Replacements in a minibinder against a PilZ domain-containing protein

The target, a PilZ domain-containing protein: MGKISSSEDTDGGDDRRVFGRIDTQHPVKVLDGRDHAHPALALDISLTGLQLLCNNETARQLLPDSVLRGELGGEELRVQMQLPLKDGRYSNVDARCRVVACRDDDGERFRIGLRYIWFENYTYDDLERFIDDWLH

The starting binder: QLRFVFDGSKAELEELLDEAGLTPEQIAELDRIFDELRAEVRKSGGKVDSPAVQRLGRKLLRKIFSFAQPNREAAARAQ

Co-folded model of the target and the binder:
Amino acid sequence: MGKISSSEDTDGGDDRRVFGRIDTQHPVKVLDGRDHAHPALALDISLTGLQLLCNNETARQLLPDSVLRGELGGEELRVQMQLPLKDGRYSNVDARCRVVACRDDDGERFRIGLRYIWFENYTYDDLERFIDDWLH
Amino acid sequence: QLRFVFDGSKAELEELLDEAGLTPEQIAELDRIFDELRAEVRKSGGKVDSPAVQRLGRKLLRKIFSFAQPNREAAARAQ
Repeated sequence: MGKISSSEDTDGGDDRRVFGRIDTQHPVKVLDGRDHAHPALALDISLTGLQLLCNNETARQLLPDSVLRGELGGEELRVQMQLPLKDGRYSNVDARCRVVACRDDDGERFRIGLRYIWFENYTYDDLERFIDDWLH
Repeated sequence: QLRFVFDGSKAELEELLDEAGLTPEQIAELDRIFDELRAEVRKSGGKVDSPAVQRLGRKLLRKIFSFAQPNREAAARAQ
């Protein structure tokens, strides 16, 4: 019975968000170029992307300094998420993402905006299941 | 500004498609679905949470990822 509107809370805009965002602070793994996993928090999960929050040490291991200054160059990250469903099962999402934003959050952490490119092992279905679980 | 959510704009759709390596036939099919989605959004008065809009939006995303998956897997393995 719950629903998530993709519309912004701003008055008068005609530009509408089709897909809702799920606000969360869920621990995930982000893989570097050598497939070593690093911890991060997934925020604002949707069907098209997510936002990550990670500390400065992790951000420097994942991305070059130019990106950390906000100079995007087509970088990609792999994110592995184990997202809990309401019935105790898990949706396991393994996605390769394009970095579309990166900014300093508070001097100790970075926010990294990601857009999904493709999903390992067809785990887009698991992402849909998670989103559907939240919408209903 | 961190914006990573598809919001129905043509520009955002084109960004998703740019990386996919799709055939002209696949692009035409996605364009048709996108046009249906925009028409349904207008018909609903901009209420994007309606079942019809959500169904079309999900259809579009599934097609994008389904069309792109084999190409990106093949490209990744060609190295």

Every structure and outcome here comes from a prediction model and its interface score, and none is confirmed by experiment.

Round 1. We begin with F4Q in the binder's first helix, where F4 rests against the target's L50. The score is essentially unchanged, and the starting design remains the incumbent. Glutamine only brushes the target's R17, so the ring's packing seems to contribute little.

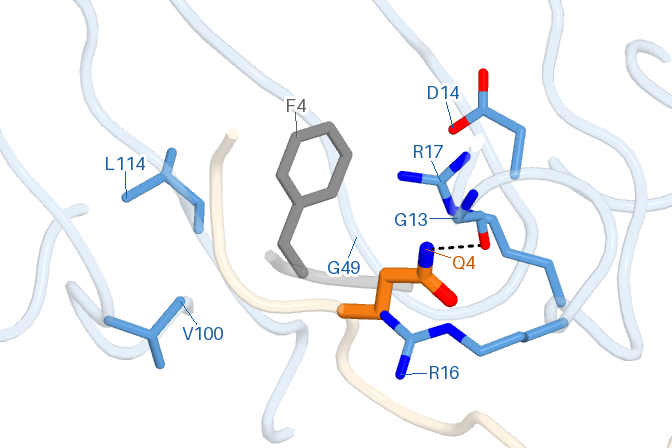
F4Q near target R16 and R17, with the old side chain gray, the new one orange and target residues blue. Here and below, any dashes link polar atoms that lie close in one sampled model; the description keeps to bonds found in a majority of the models.

Round 2. Next come L16M and F65L. In helix 2, L16 touches the target's R115; in helix 4, F65 lies against target Y116, I117, F119 and Y124. The pair ranks worse, and the model cannot place it reliably. Leucine may underfill that aromatic patch, though either replacement could be responsible.

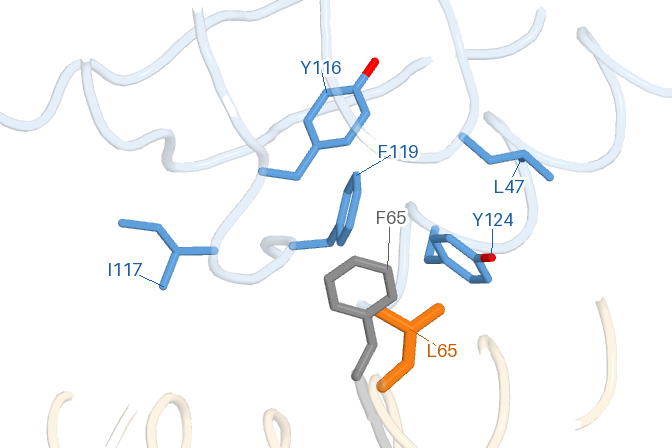
F65L with target Y116, I117, F119 and Y124.

Round 3. F4P swaps the ring that meets target L50 for proline. Computed binding holds level. The binder shifts, and proline grazes target R17. Even a residue that tends to disrupt helices is tolerated, perhaps because it sits so near the chain's start.

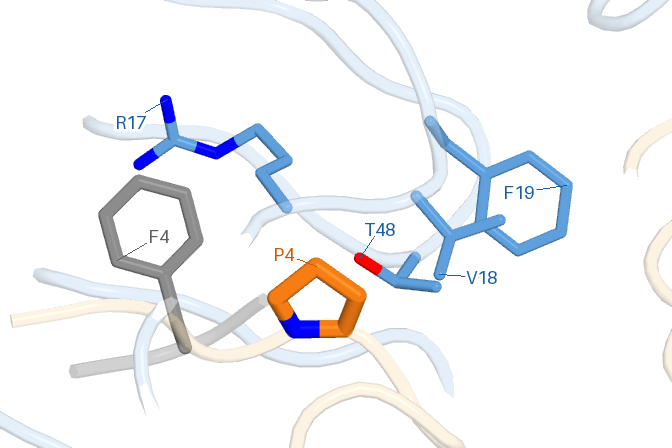
F4P with target R17, V18, F19 and T48.

Round 4. L16Y changes the leucine beside target R115, while R62I removes a helix 4 arginine that leans on target Y124 and pairs with E128. The variant is inferior by the score, with no dependable pose. Isoleucine cannot form that salt bridge, but the bulkier tyrosine might also be costly.

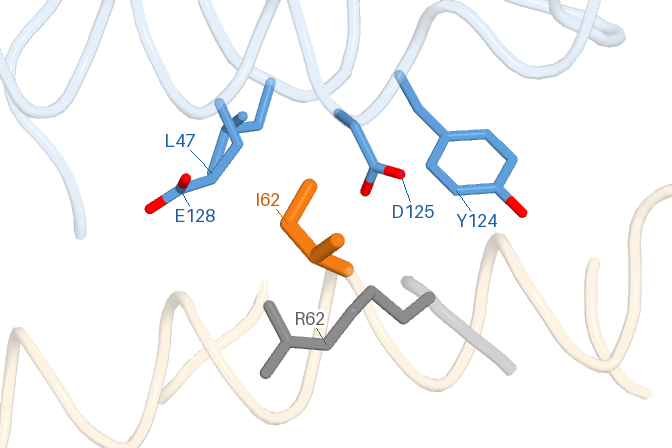
R62I with target L47, Y124, D125 and E128.

Round 5. F4Y adds a hydroxyl to the ring touching target L50. The ranking hardly moves. In a shifted pose, tyrosine just reaches target D14, and binder E12 gains a hydrogen bond to target T48. With glutamine, proline and tyrosine all neutral, position 4 looks undemanding.

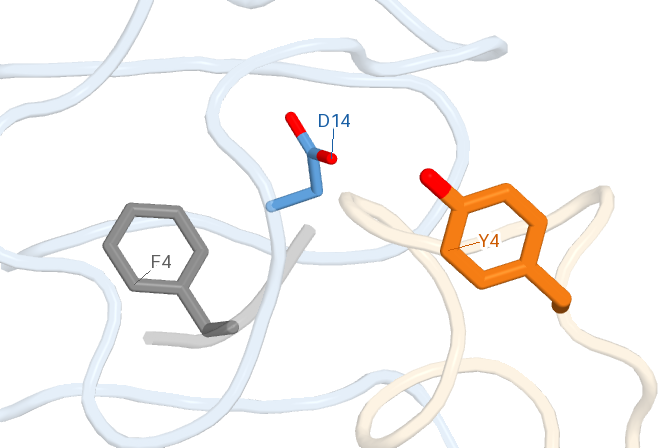
F4Y with target D14.

Round 6. Now we try L2F and R3K in helix 1. L2 contacts the target's Q51 and R111, and R3 sits near the like-charged target R17. The result is a tie, so the incumbent stays. The pose is too uncertain to read, although lysine would keep any repulsion.

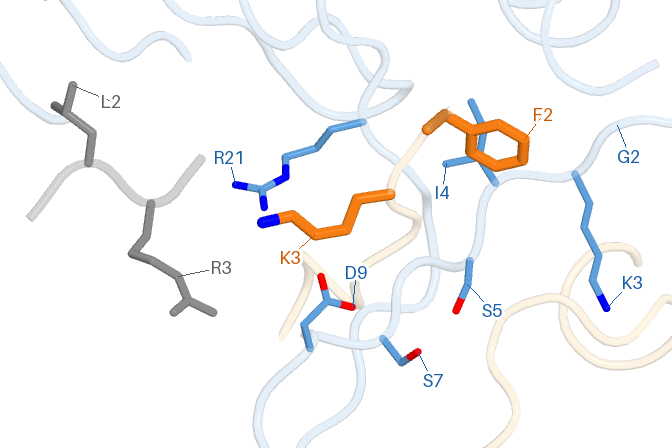
L2F and R3K with target K3, I4, S5 and R21.

Round 7. L16M returns with E19D, both in helix 2. L16 touches target R115, and E19 lies against target R98 and forms salt bridges with both arginines. Computed binding goes up, and this pair becomes the incumbent. Methionine has no consistent contact, while aspartate keeps both bridges and also meets target I117. The shorter acid may fit more snugly, but neither replacement is tested alone.

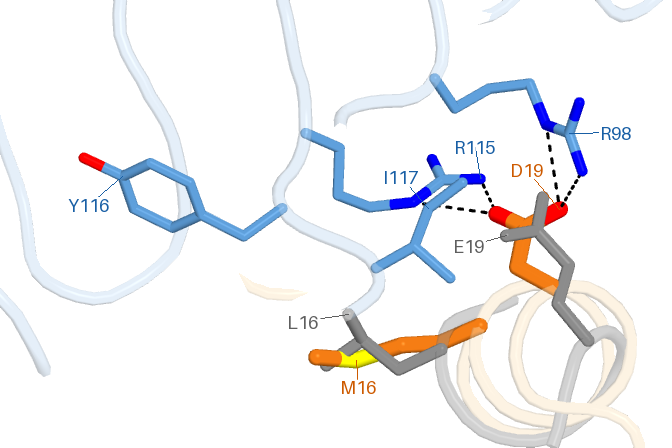
E19D and L16M with target R98, R115, Y116 and I117.

Round 8. D7E lengthens a loop residue that skims target R16. Alongside it, R62H replaces the arginine that, in the incumbent, rests on target Y124 and bridges to D125 and E128. This design ranks far worse and has no trustworthy pose. Histidine is short and mostly neutral, so lost charge pairing is plausible, as in round 4, though D7E may contribute.

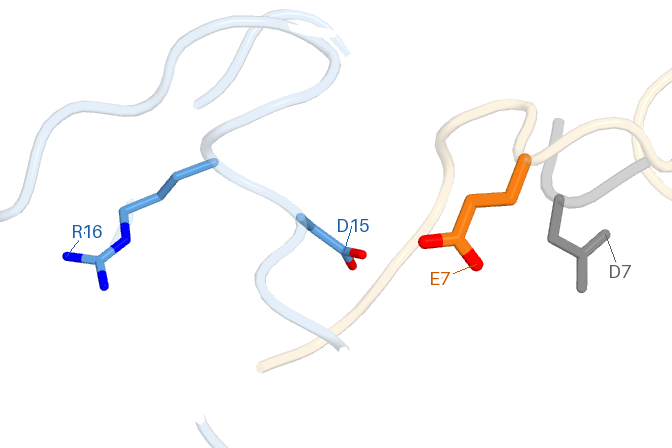
D7E with target D15 and R16.

Round 9. R58Y stands alone. In helix 4, R58 lies against target L47 and forms a salt bridge with D132. Computed binding goes down sharply, and the model finds no convincing placement. This time the loss belongs to one replacement: tyrosine could offer packing, but presumably cannot stand in for a flexible, positive side chain.

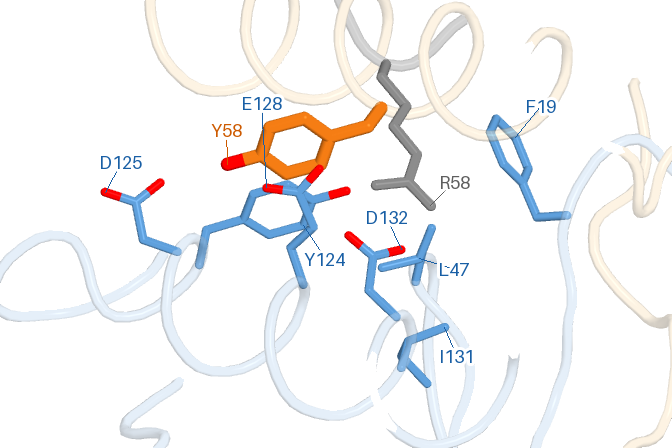
R58Y with target F19, L47, E128 and D132.

Round 10. F65K and R72F both alter helix 4. F65 covers the patch around target F119 and Y124. R72 pairs with target E76 and touches I117 and W118, though it lies near the positive R98. By the score the variant is greatly inferior, and its pose is unresolved. Putting a charge on a hydrophobic patch and removing a salt bridge could each hurt.

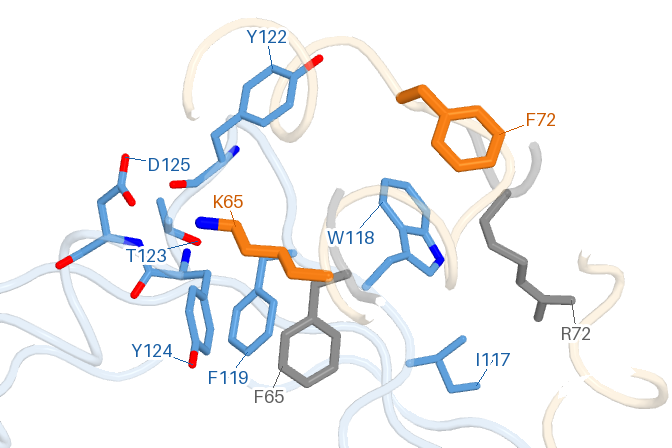
F65K and R72F with target I117, W118, F119 and Y124.

Round 11. Here R58Y, at the arginine meeting target L47 and D132, is combined with L61F. L61, a turn further along helix 4, nestles against target F19, L47 and T48. Again the design ranks far worse, without a reliable pose. R58Y does that by itself, so we learn only that L61F fails to rescue it.

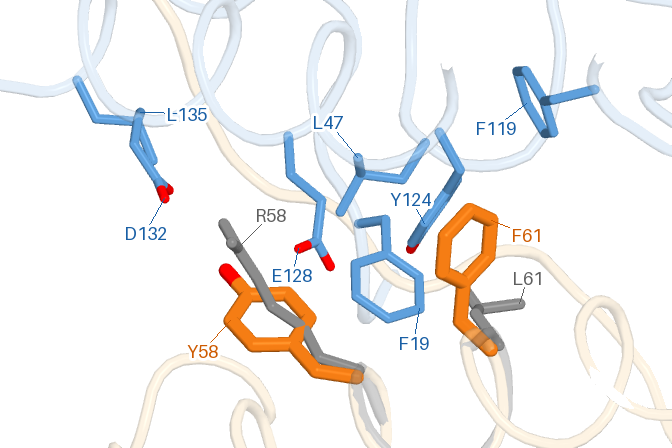
R58Y and L61F with target F19, L47, Y124 and D132.

Round 12. Q1Y changes the binder's first residue, which has no regular contact, and F65W enlarges the ring on target Y116, I117, F119 and Y124. Computed binding goes down. Tryptophan keeps those partners, tyrosine brushes target D44 and Q51, and the binder shifts. The larger ring may fit less well, but its effect is not separable from Q1Y.

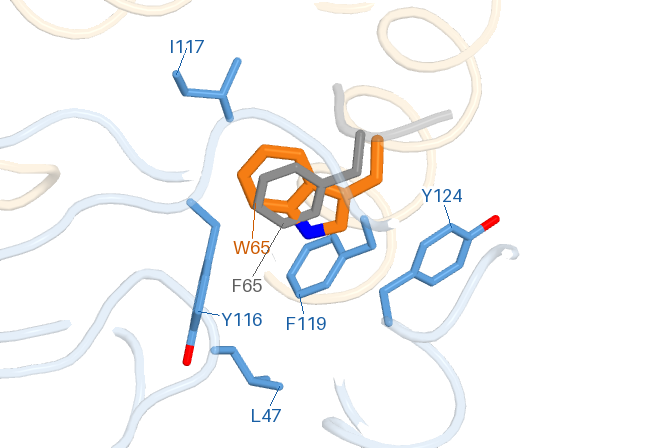
F65W with target Y116, I117, F119 and Y124.

Round 13. L61M acts alone on the leucine against target F19, L47 and T48. It is inferior by the score. Methionine reaches the same residues, so contacts do not explain the loss; perhaps branched leucine fills the space better than a flexible chain.

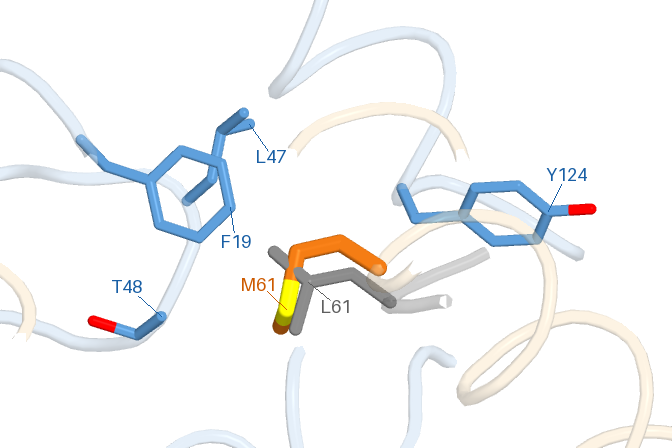
L61M with target F19, L47, T48 and Y124.

Round 14. We pair F4V with D19E. F4 now only grazes target V18 and T48, while D19 bridges to target R98 and R115 and touches I117. The variant ranks worse, and its placement is uncertain. Position 4 has been tolerant, which points toward undoing the aspartate, although valine is untested alone.

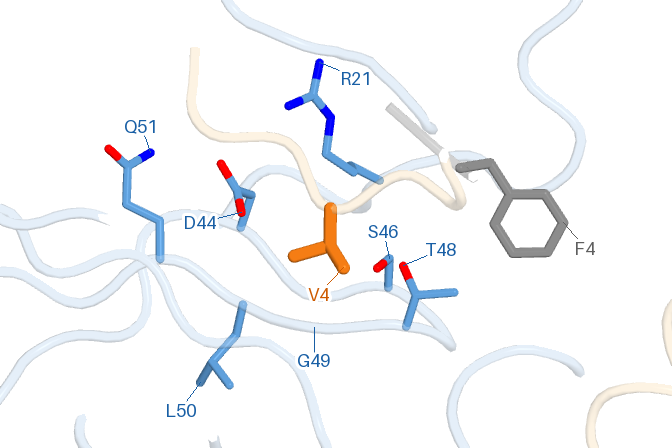
F4V with target R21, T48, L50 and Q51.

Round 15. Q1H replaces the terminal glutamine, which lacks a steady partner. The score shows no real difference, and the incumbent stands. Histidine lies against target D23 and hydrogen-bonds to it, while binder R72 leaves target I117. A new hydrogen bond need not bring a net gain.

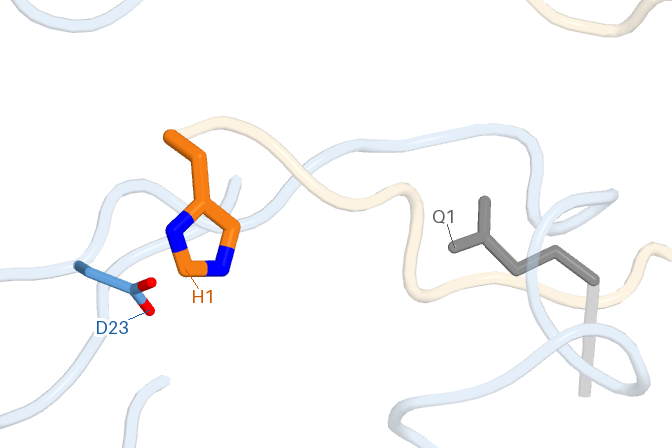
Q1H with target D23.

Round 16. Q1N shortens that same unengaged glutamine. The design is superior by the score and takes over as incumbent. Asparagine has no lasting contact either. The pose shifts, separating binder R3 from target R17 but costing binder Q69 its hold on target Y122 and the F119 backbone. Relieved repulsion might help, but the contacts give no clear explanation.

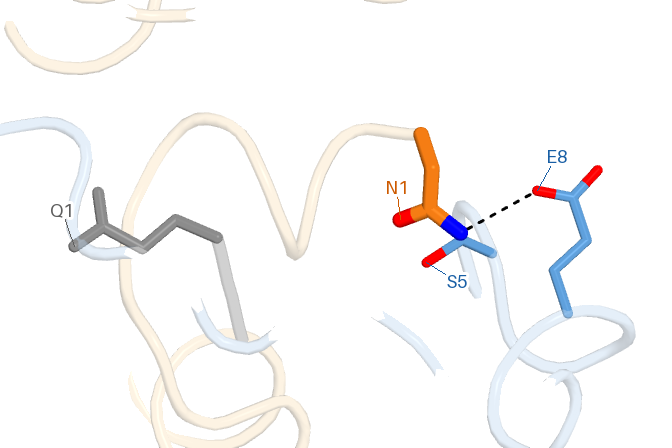
Q1N with target S5 and E8.

Round 17. G8L replaces a loop glycine that skims target D15, R16 and R17, and I27R replaces a helix 3 isoleucine that grazes target G2. Computed binding goes up substantially, giving a new incumbent. Leucine only brushes target T48, and arginine finds no stable partner. The binder shifts, and its Q54 now rests on target V18. A stiffer loop or a more polar surface could help indirectly, but such light contacts do not account for the gain.

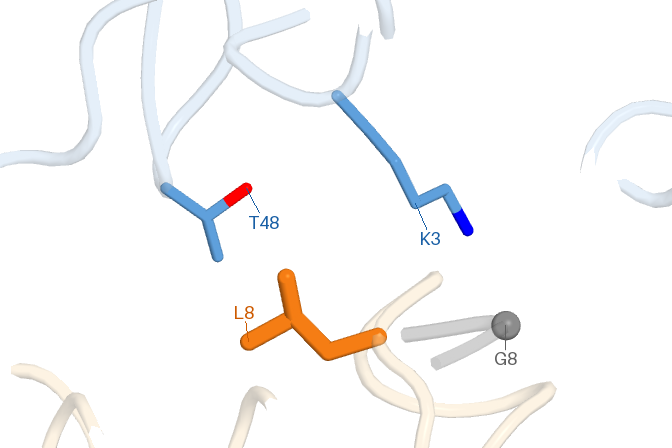
G8L with target K3 and T48.

Round 18. Q54F joins F65L in helix 4. Q54 touches target V18 and hydrogen-bonds to its backbone, and F65 still covers the aromatic patch. The pair ranks far worse, with no credible pose. Phenylalanine cannot make that hydrogen bond, and leucine offers less surface; either may matter.

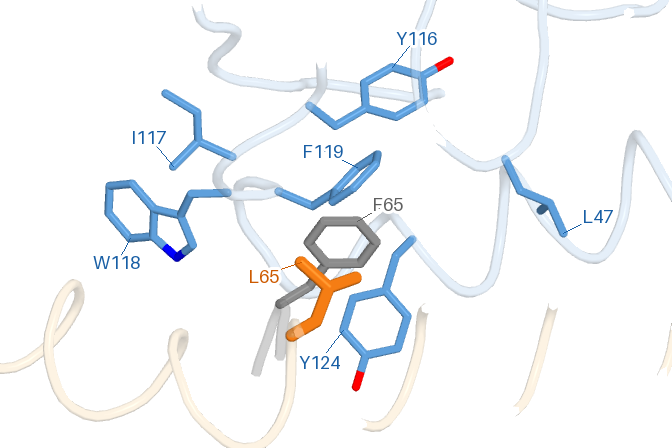
F65L with target L47, Y116, I117, F119 and Y124.

Round 19. E12A trims a helix 2 glutamate that just reaches target R115, and F65R replaces the ring on target Y116, I117, F119 and Y124. Computed binding goes down steeply, and the model settles on no clear pose. A charge on the hydrophobic patch is the likelier cause, as with lysine earlier, though E12A is not ruled out.

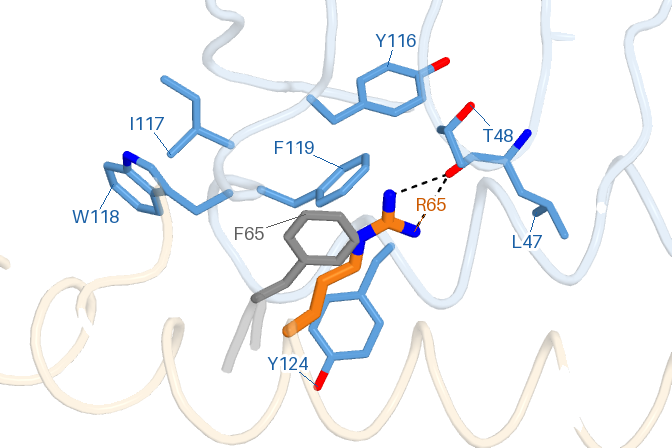
F65R with target Y116, I117, F119 and Y124.

The best design is the incumbent from round 17, carrying Q1N, G8L, L16M, E19D and I27R. It ranks far better than the start, and its interface is predicted with confidence.

The final binder: NLRFVFDLSKAELEEMLDDAGLTPEQRAELDRIFDELRAEVRKSGGKVDSPAVQRLGRKLLRKIFSFAQPNREAAARAQ

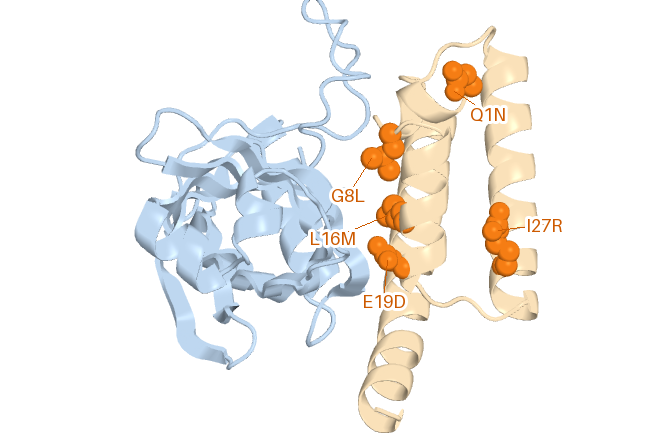
The whole final complex, target pale blue and binder pale orange, with side chains that differ from the start as orange spheres.

So what does this target want? The predictions favor a binder whose helix 4 offers hydrophobic side chains flanked by arginines. Leucine at 61 suits target F19, L47 and T48, and phenylalanine at 65 suits target Y116, I117, F119 and Y124. Binder R58 pairs with target D132, R62 with D125 and E128, and R72 with E76, while Q54 hydrogen-bonds to the target's V18 backbone. On helix 2, acids at 15 and 19 meet target R115, with aspartate at 19 also reaching R98.

The predictions argue most directly against tyrosine at binder position 58 and methionine at 61. Every variant that alters 54, 62, 65 or 72 also loses ground, especially with a positive charge at 65, though always alongside another replacement. Position 4 accepts varied side chains. Finally, they favor keeping binder N1 and the L8 and R27 pair, whose computed gains come with almost no direct contact.